Variants of an antibody Fv against a bacterial integron gene cassette protein

The target was a bacterial integron gene cassette protein: MNYKVKLSLIVRDVDKTCFCSGSKELNLPFAPFSGLRLHEEMQVYTLAAVGWADHEQCFYGSIEISEELLPDGDLIDMDFLVETAKSTGWVGFNKIHKAQV

The starting Fv had a heavy chain (HC) and a light chain (LC), each numbered sequentially: VH: QVQLVQSGAEVKKPGASVKVSCKGSGYTIFNDFIHWVRQAPGQRLEWIGEIFSAEGITYYNQKFKGRVTLTVDISASTAYMELSSLRSEDTAVYYCARAIDTDELPFAMDVWGQGTLVTVSS VL: DVVMTQSPLSLPVTPGEPASISCRSSQSLVDKRGKQLFNWYLQKPGQSPQLLIYGVSNRFSGVPDRFSGSGSGTDFTLKISRVEAEDVGVYYCMQGNIDPDTFGQGTKVEIK

The two are predicted to dock like this:
Amino acid sequence: MNYKVKLSLIVRDVDKTCFCSGSKELNLPFAPFSGLRLHEEMQVYTLAAVGWADHEQCFYGSIEISEELLPDGDLIDMDFLVETAKSTGWVGFNKIHKAQV
Amino acid sequence: QVQLVQSGAEVKKPGASVKVSCKGSGYTIFNDFIHWVRQAPGQRLEWIGEIFSAEGITYYNQKFKGRVTLTVDISASTAYMELSSLRSEDTAVYYCARAIDTDELPFAMDVWGQGTLVTVSS
Amino acid sequence: DVVMTQSPLSLPVTPGEPASISCRSSQSLVDKRGKQLFNWYLQKPGQSPQLLIYGVSNRFSGVPDRFSGSGSGTDFTLKISRVEAEDVGVYYCMQGNIDPDTFGQGTKVEIK
Repeated sequence: MNYKVKLSLIVRDVDKTCFCSGSKELNLPFAPFSGLRLHEEMQVYTLAAVGWADHEQCFYGSIEISEELLPDGDLIDMDFLVETAKSTGWVGFNKIHKAQV
Repeated sequence: QVQLVQSGAEVKKPGASVKVSCKGSGYTIFNDFIHWVRQAPGQRLEWIGEIFSAEGITYYNQKFKGRVTLTVDISASTAYMELSSLRSEDTAVYYCARAIDTDELPFAMDVWGQGTLVTVSS
Repeated sequence: DVVMTQSPLSLPVTPGEPASISCRSSQSLVDKRGKQLFNWYLQKPGQSPQLLIYGVSNRFSGVPDRFSGSGSGTDFTLKISRVEAEDVGVYYCMQGNIDPDTFGQGTKVEIK
């Protein structure tokens, strides 16, 4: 038994002034839930929100990650996070969206 | 077949509000932007704003400052545009359109609703 | 806001002849990733707009190969190699690189 799951991955800058987003579809042998950790080769993604789309008979979920300034001053930046996601089948991330305040 | 189906025509008086719906059929409005665009009789297309469905993050044309509200109900696969304090100049056909981000089709408005005529008259 | 300026605004054509529409942006649309979110749309009489060209030069599915797009930076062009009667309508350029998204004024193509 497989559950179809559509995921949104949101990548924010360290200051939370912009973001980009991508998506992935997958099948899970169980229903997804908030807090589920998806271990991929180089990244662990934690589902923040999960819902059911009745007319498509699938689950949807969102994941948010951010740039990280490391203690040694190196920045894990948006480009690195995006390329890591793309390496495991995430698609999109073609526009950086500025927050409208 | 992927479609956006909008609510029917509305006639309103000045000062009222209107709420237009835009339902995704054949797909779920989730990881996309829903744009709203209007066209007054004989005029050009005018961008109203957009909403990122997954987070409800909105961007508005400043021309509509404080009068427009965009929302999405993911479970109903429906986007909404509410325009308040209507004026005669707001008489137009209002369109919704989706933009998805894939490597093959980045943010092009590939599916448009049929349009909703809103008439504001005293 | 980025201003998109189309030329000409009215384009009467004879079927079988070529047509060309230019669109100029007030700011360069090249971002640091090199992508240009520049599209062309056609609104036929009495219809919703439809996508023709995305990403400057890519034809959307079902769009005839007589349509082609080109350009970079601030200057963009839509060409129709041989206009057909079904091509009448208003053509809009649109940019999505710099918020807010903005359309050109439209170019009305009609049979003379």

Every structure and binding outcome here came from prediction, not measurement.

For binding to the target, HC F33T was predicted to be neutral. In CDR-H1, the phenylalanine had rested against target H97, whereas the smaller threonine made no lasting contact. HC F52 picked up H97, which may have offset the loss. The starting design remained the incumbent, the best design so far.

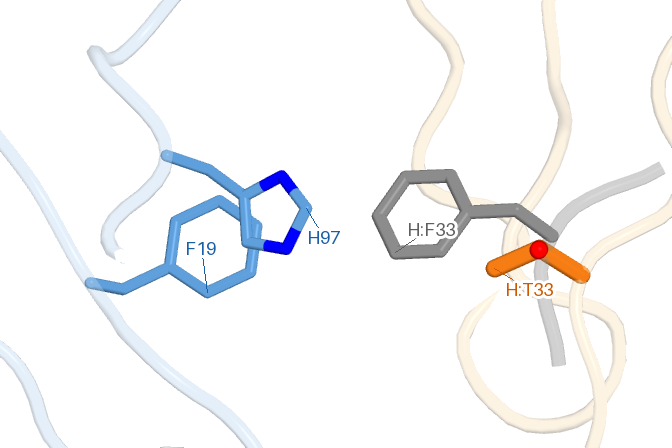
HC F33T near target F19 and H97, with the old side chain in gray, the new one in orange and target residues in blue. In every panel, a dashed line is a polar contact in that particular model; some don't hold up in repeat predictions, and the text doesn't count them.

Against the incumbent, the HC N31Y variant tied on predicted affinity. The CDR-H1 asparagine had hydrogen-bonded to target S8, S23 and the backbone of G22. Tyrosine instead lay against target K6, L7 and S23 and bonded to the L7 backbone, apparently an even trade of polar contacts for packing.

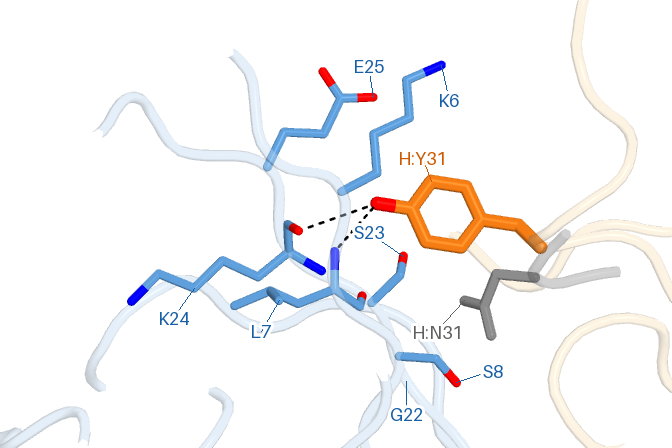
HC N31Y beside target K6, L7, S8, G22 and S23.

HC F33Q with HC T102A made the modelled binder neither tighter nor looser. Glutamine gave up target H97 and only grazed S21, and HC F52 again took up the histidine. In CDR-H3, threonine and alanine alike merely brushed target N94, so there was probably little to lose.

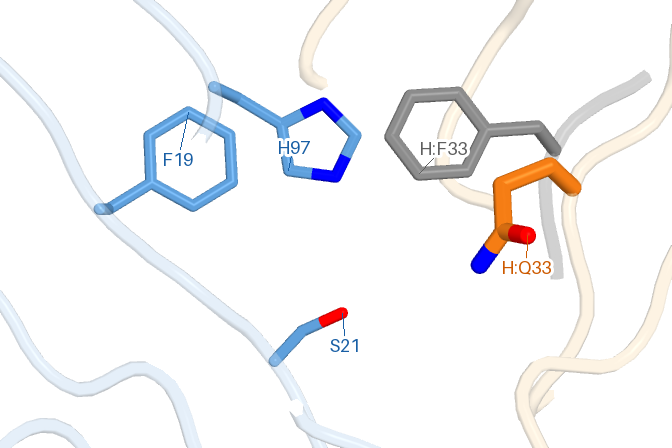
HC F33Q with target F19, S21 and H97.

With HC Y59D and HC P106N in place, the binder was predicted to match the incumbent. The CDR-H2 tyrosine had contacted target K98 and Q100 and bonded to the K98 backbone, while aspartate reached only Q100, with a hydrogen bond. In CDR-H3, asparagine lost most of proline's contact with target N94. Gains elsewhere, including a bond from HC E50 to target H97, may have compensated.

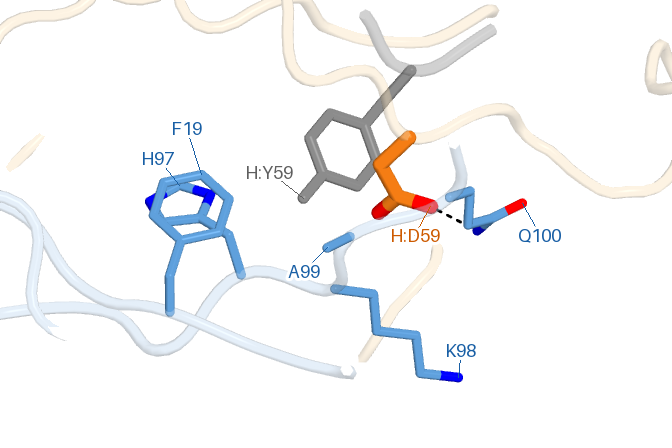
HC Y59D alongside target H97, K98, A99 and Q100.

LC R33Y, when placed in the incumbent, shifted predicted binding favorably. The CDR-L1 arginine had formed a salt bridge with target D79 but also sat near the positive K86. Tyrosine held D79 through a hydrogen bond and added packing against target I96. A neutral ring plausibly suited this patch of mixed charge because it kept a polar partner without the repulsion. This variant became the incumbent.

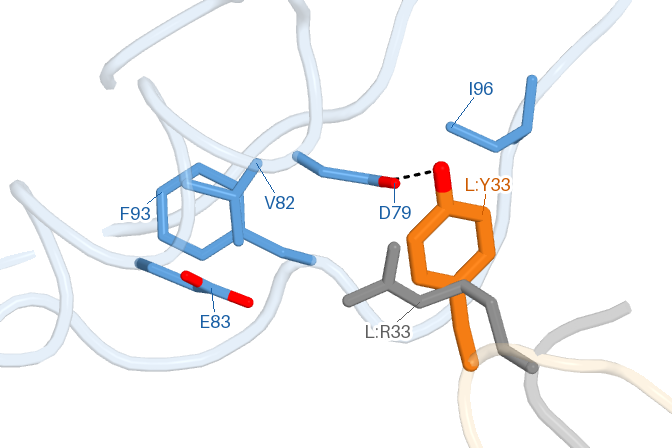
LC R33Y among target D79, V82, E83, F93 and I96.

HC Y27T was neutral for computed binding. The CDR-H1 tyrosine had only skimmed target H55 and E56. Threonine bonded to E56 through its backbone, while neighboring HC T28 lost a bond to the same residue. The ring seemed to contribute little, and the mutation was not kept.

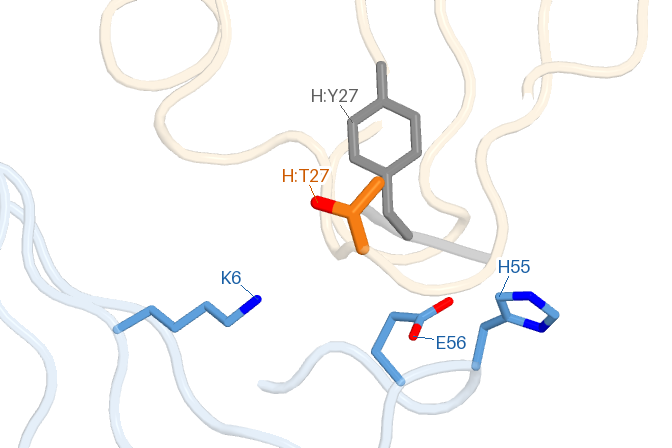
HC Y27T near target K6, H55 and E56.

The variant combining HC F30Y, LC N97D and LC D101Y tied with the incumbent on predicted affinity. At HC 30, tyrosine kept target Y60 but exchanged S8 and G61 for K6. In CDR-L3, LC 97 stayed at the fringe of target K95, and LC Y101 replaced a salt bridge to that lysine with a hydrogen bond and packing. LC D99 lost its bridge to K95 too, but new contacts from HC F33 and HC Y59 to target F19 may have helped balance the losses.

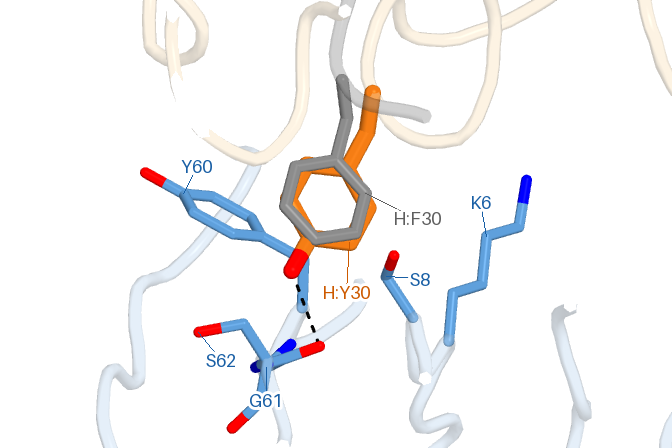
HC F30Y with target K6, S8, Y60 and G61.

Together, HC F30I, HC F52V and LC D99S made the predicted binding far looser. Isoleucine retained target Y60 and reached A53 but left S8 and G61. In CDR-H2, phenylalanine had spanned target I10, F19 and S21, of which valine reached only F19. Serine surrendered the aspartate's salt bridge to target K95 and its bond to the K98 backbone. Thinning several contacts at once probably explained the large drop, though no single mutation could be blamed.

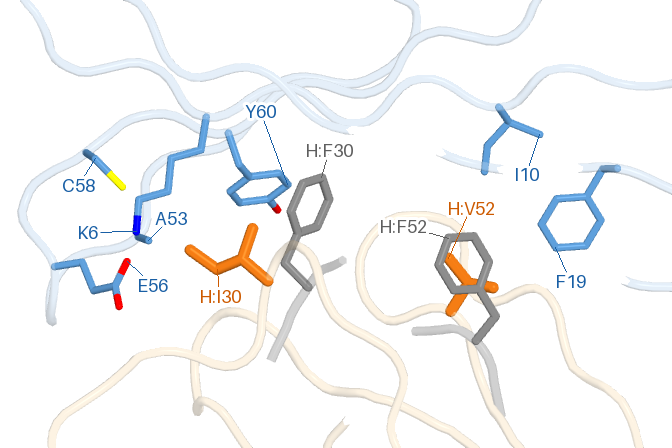
HC F30I and HC F52V with target I10, F19, A53 and Y60.

Carrying HC T102N, HC F107H and LC G96L, the binder was expected to match the incumbent. HC 102 remained peripheral. Histidine kept target K95 but lost the phenylalanine's contacts with N94 and H97, while HC D103 gained one with target V91. LC 96 bonded to target K95 through its backbone, which leucine could do as glycine had.

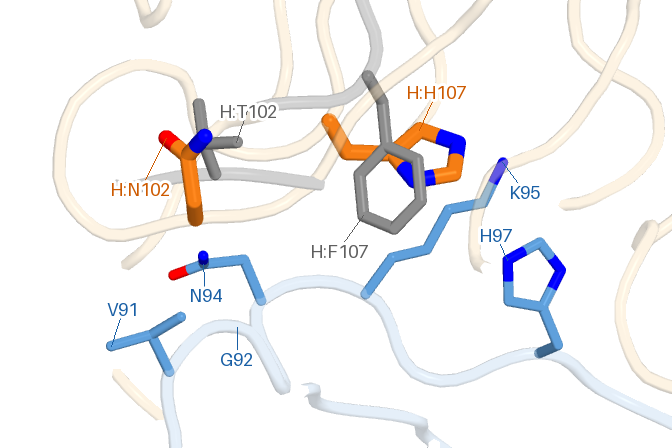
HC F107H and HC T102N near target V91, N94, K95 and H97.

HC F52V and HC E55D, when placed in the incumbent, shifted modelled binding unfavorably. Valine again lost target I10 and S21. The shorter aspartate still touched I10 and was no longer close to the like-charged target E64, but it lacked glutamate's salt bridge to R12. This second setback involving HC F52V suggested that the large ring mattered, although that mutation was not tested alone.

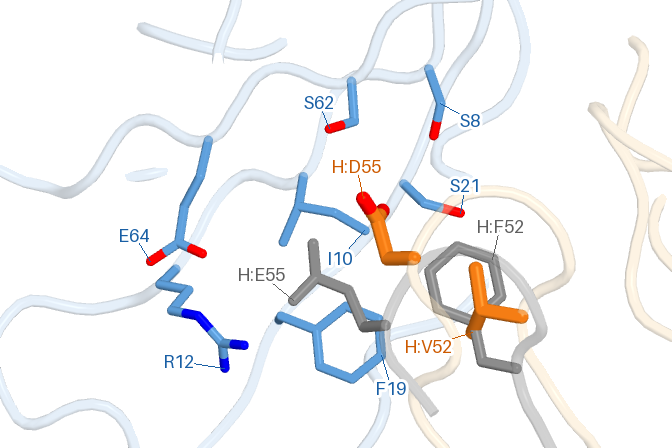
HC E55D and HC F52V with target I10, R12, F19, S21 and E64.

For predicted binding, HC E55A was beneficial. Alanine preserved the contact with target I10 while removing both the salt bridge to R12 and the negative charge near E64. A salt bridge can be a poor bargain when its acid must shed water and sit beside another acid, which may have been the case here. Elsewhere, HC F33 gained target F19, and the losses included the bond from LC Y33 to target D79. The mutation joined LC R33Y in the incumbent.

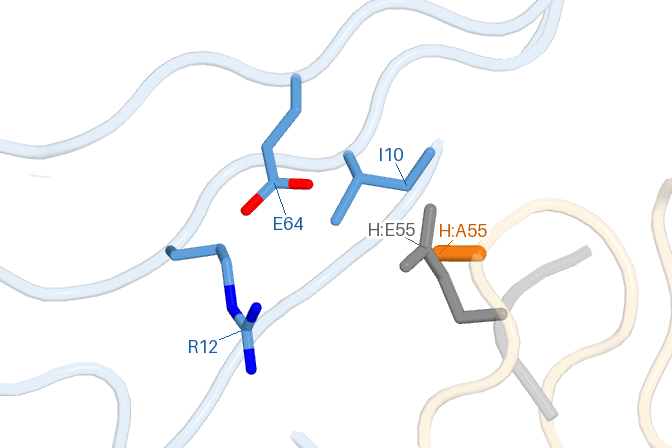
HC E55A beside target I10, R12 and E64.

The variant with LC Y33F and LC N97T won on computed affinity and became the incumbent. The tyrosine had by then been only lightly touching target D79 and F93 through I96, and phenylalanine made no persistent contact. Threonine, like asparagine, scarcely reached target K95. The contacts did not explain the gain, and neither mutation could be credited alone.

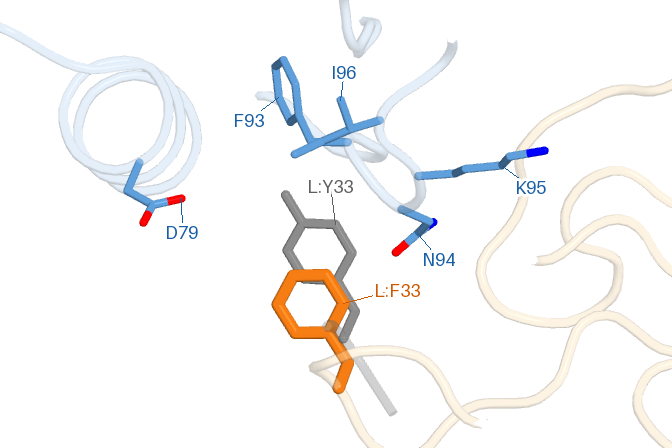
LC Y33F near target D79, F93, N94, K95 and I96.

LC L37I was predicted to make the binder neither tighter nor looser. Both isomers lay against target K95 from CDR-L1, so the long lysine side chain seemed indifferent to where its neighbor branched. Leucine stayed.

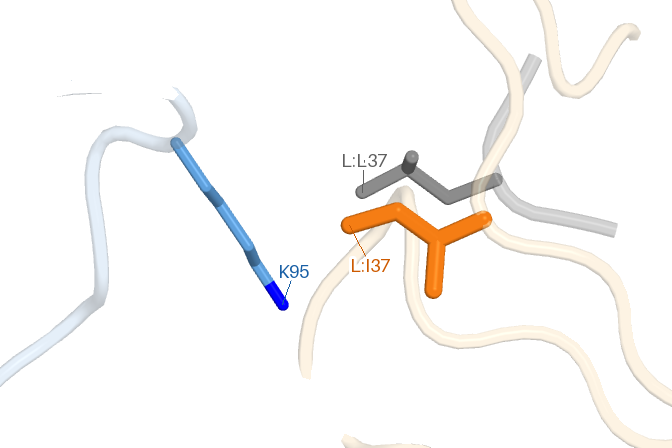
LC L37I next to target K95.

With HC A55S in place, the modelled binder matched the incumbent. Serine met target I10 as alanine had, though HC F30 slipped off target S8. The tie fitted the idea that a small, uncharged residue sufficed here, and alanine was retained.

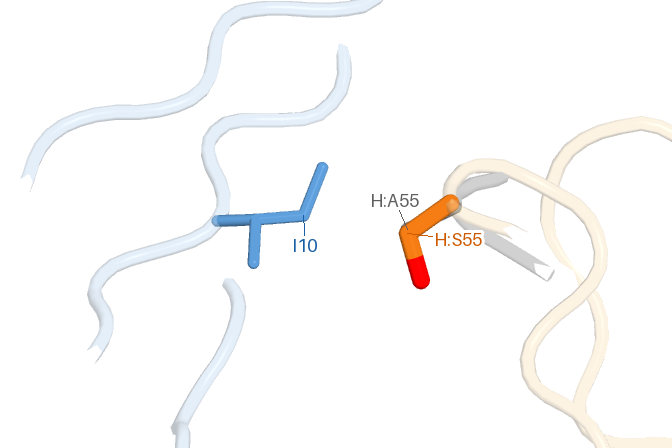
HC A55S next to target I10.

HC N31M, HC F107L and LC F33Y, placed together in the incumbent, shifted predicted binding favorably and were carried forward. Methionine traded asparagine's hydrogen bond to target S8 for packing across K6, L7, S8 and S23, a surface its flexible chain may have followed well. Leucine preserved the phenylalanine's contacts with target N94, K95 and H97, and the restored tyrosine bonded to target D79. HC E50 also gained a bond to target H97, and LC K35 a contact with target N94. The share owed to each mutation remained unresolved.

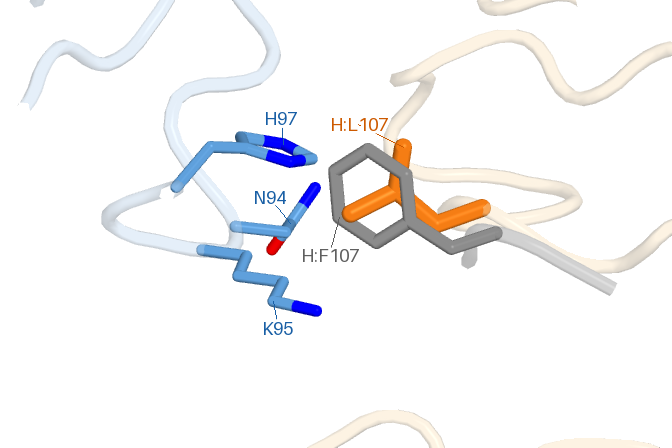
HC F107L with target N94, K95 and H97.

The best design overall carried HC N31M, HC E55A, HC F107L, LC R33Y and LC N97T. It had a confidently modelled interface and was predicted to bind far better than the start.

Its sequence was: VH: QVQLVQSGAEVKKPGASVKVSCKGSGYTIFMDFIHWVRQAPGQRLEWIGEIFSAAGITYYNQKFKGRVTLTVDISASTAYMELSSLRSEDTAVYYCARAIDTDELPLAMDVWGQGTLVTVSS VL: DVVMTQSPLSLPVTPGEPASISCRSSQSLVDKYGKQLFNWYLQKPGQSPQLLIYGVSNRFSGVPDRFSGSGSGTDFTLKISRVEAEDVGVYYCMQGTIDPDTFGQGTKVEIK

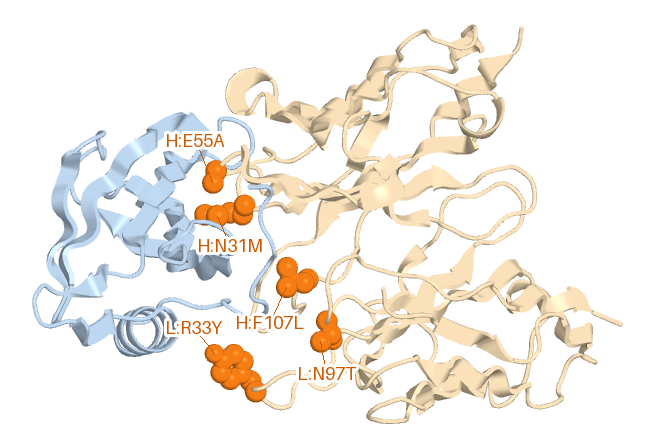
The final complex, with the target in pale blue, the binder in pale orange and side chains that differ from the start as orange spheres.

Across the target's strands, the predictions favored broad, mostly nonpolar coverage: a large ring at HC 52 over target I10, F19 and S21, and an aromatic residue at HC 30 against target Y60. HC 55 did best small and uncharged, touching target I10 without bringing an acid near E64. Methionine at HC 31 belonged to a winning combination, although tyrosine there only tied, so bulk alone did not appear to be enough.

Along the target loop from G92 to Q100, the favored design used HC D101 to hydrogen-bond around N94, a hydrophobic residue at HC 107 against N94, K95 and H97, and LC D99 and LC D101 to pair with K95. Near target D79 and K86, the predictions preferred a neutral aromatic residue to arginine at LC 33. They tolerated the substitutions tried at HC 27, HC 33, HC 102 and LC 37. What they disfavored was shrinking HC 52 to valine while also shortening the acid at HC 55 or, more severely, while removing both the HC 30 ring and the LC 99 charge.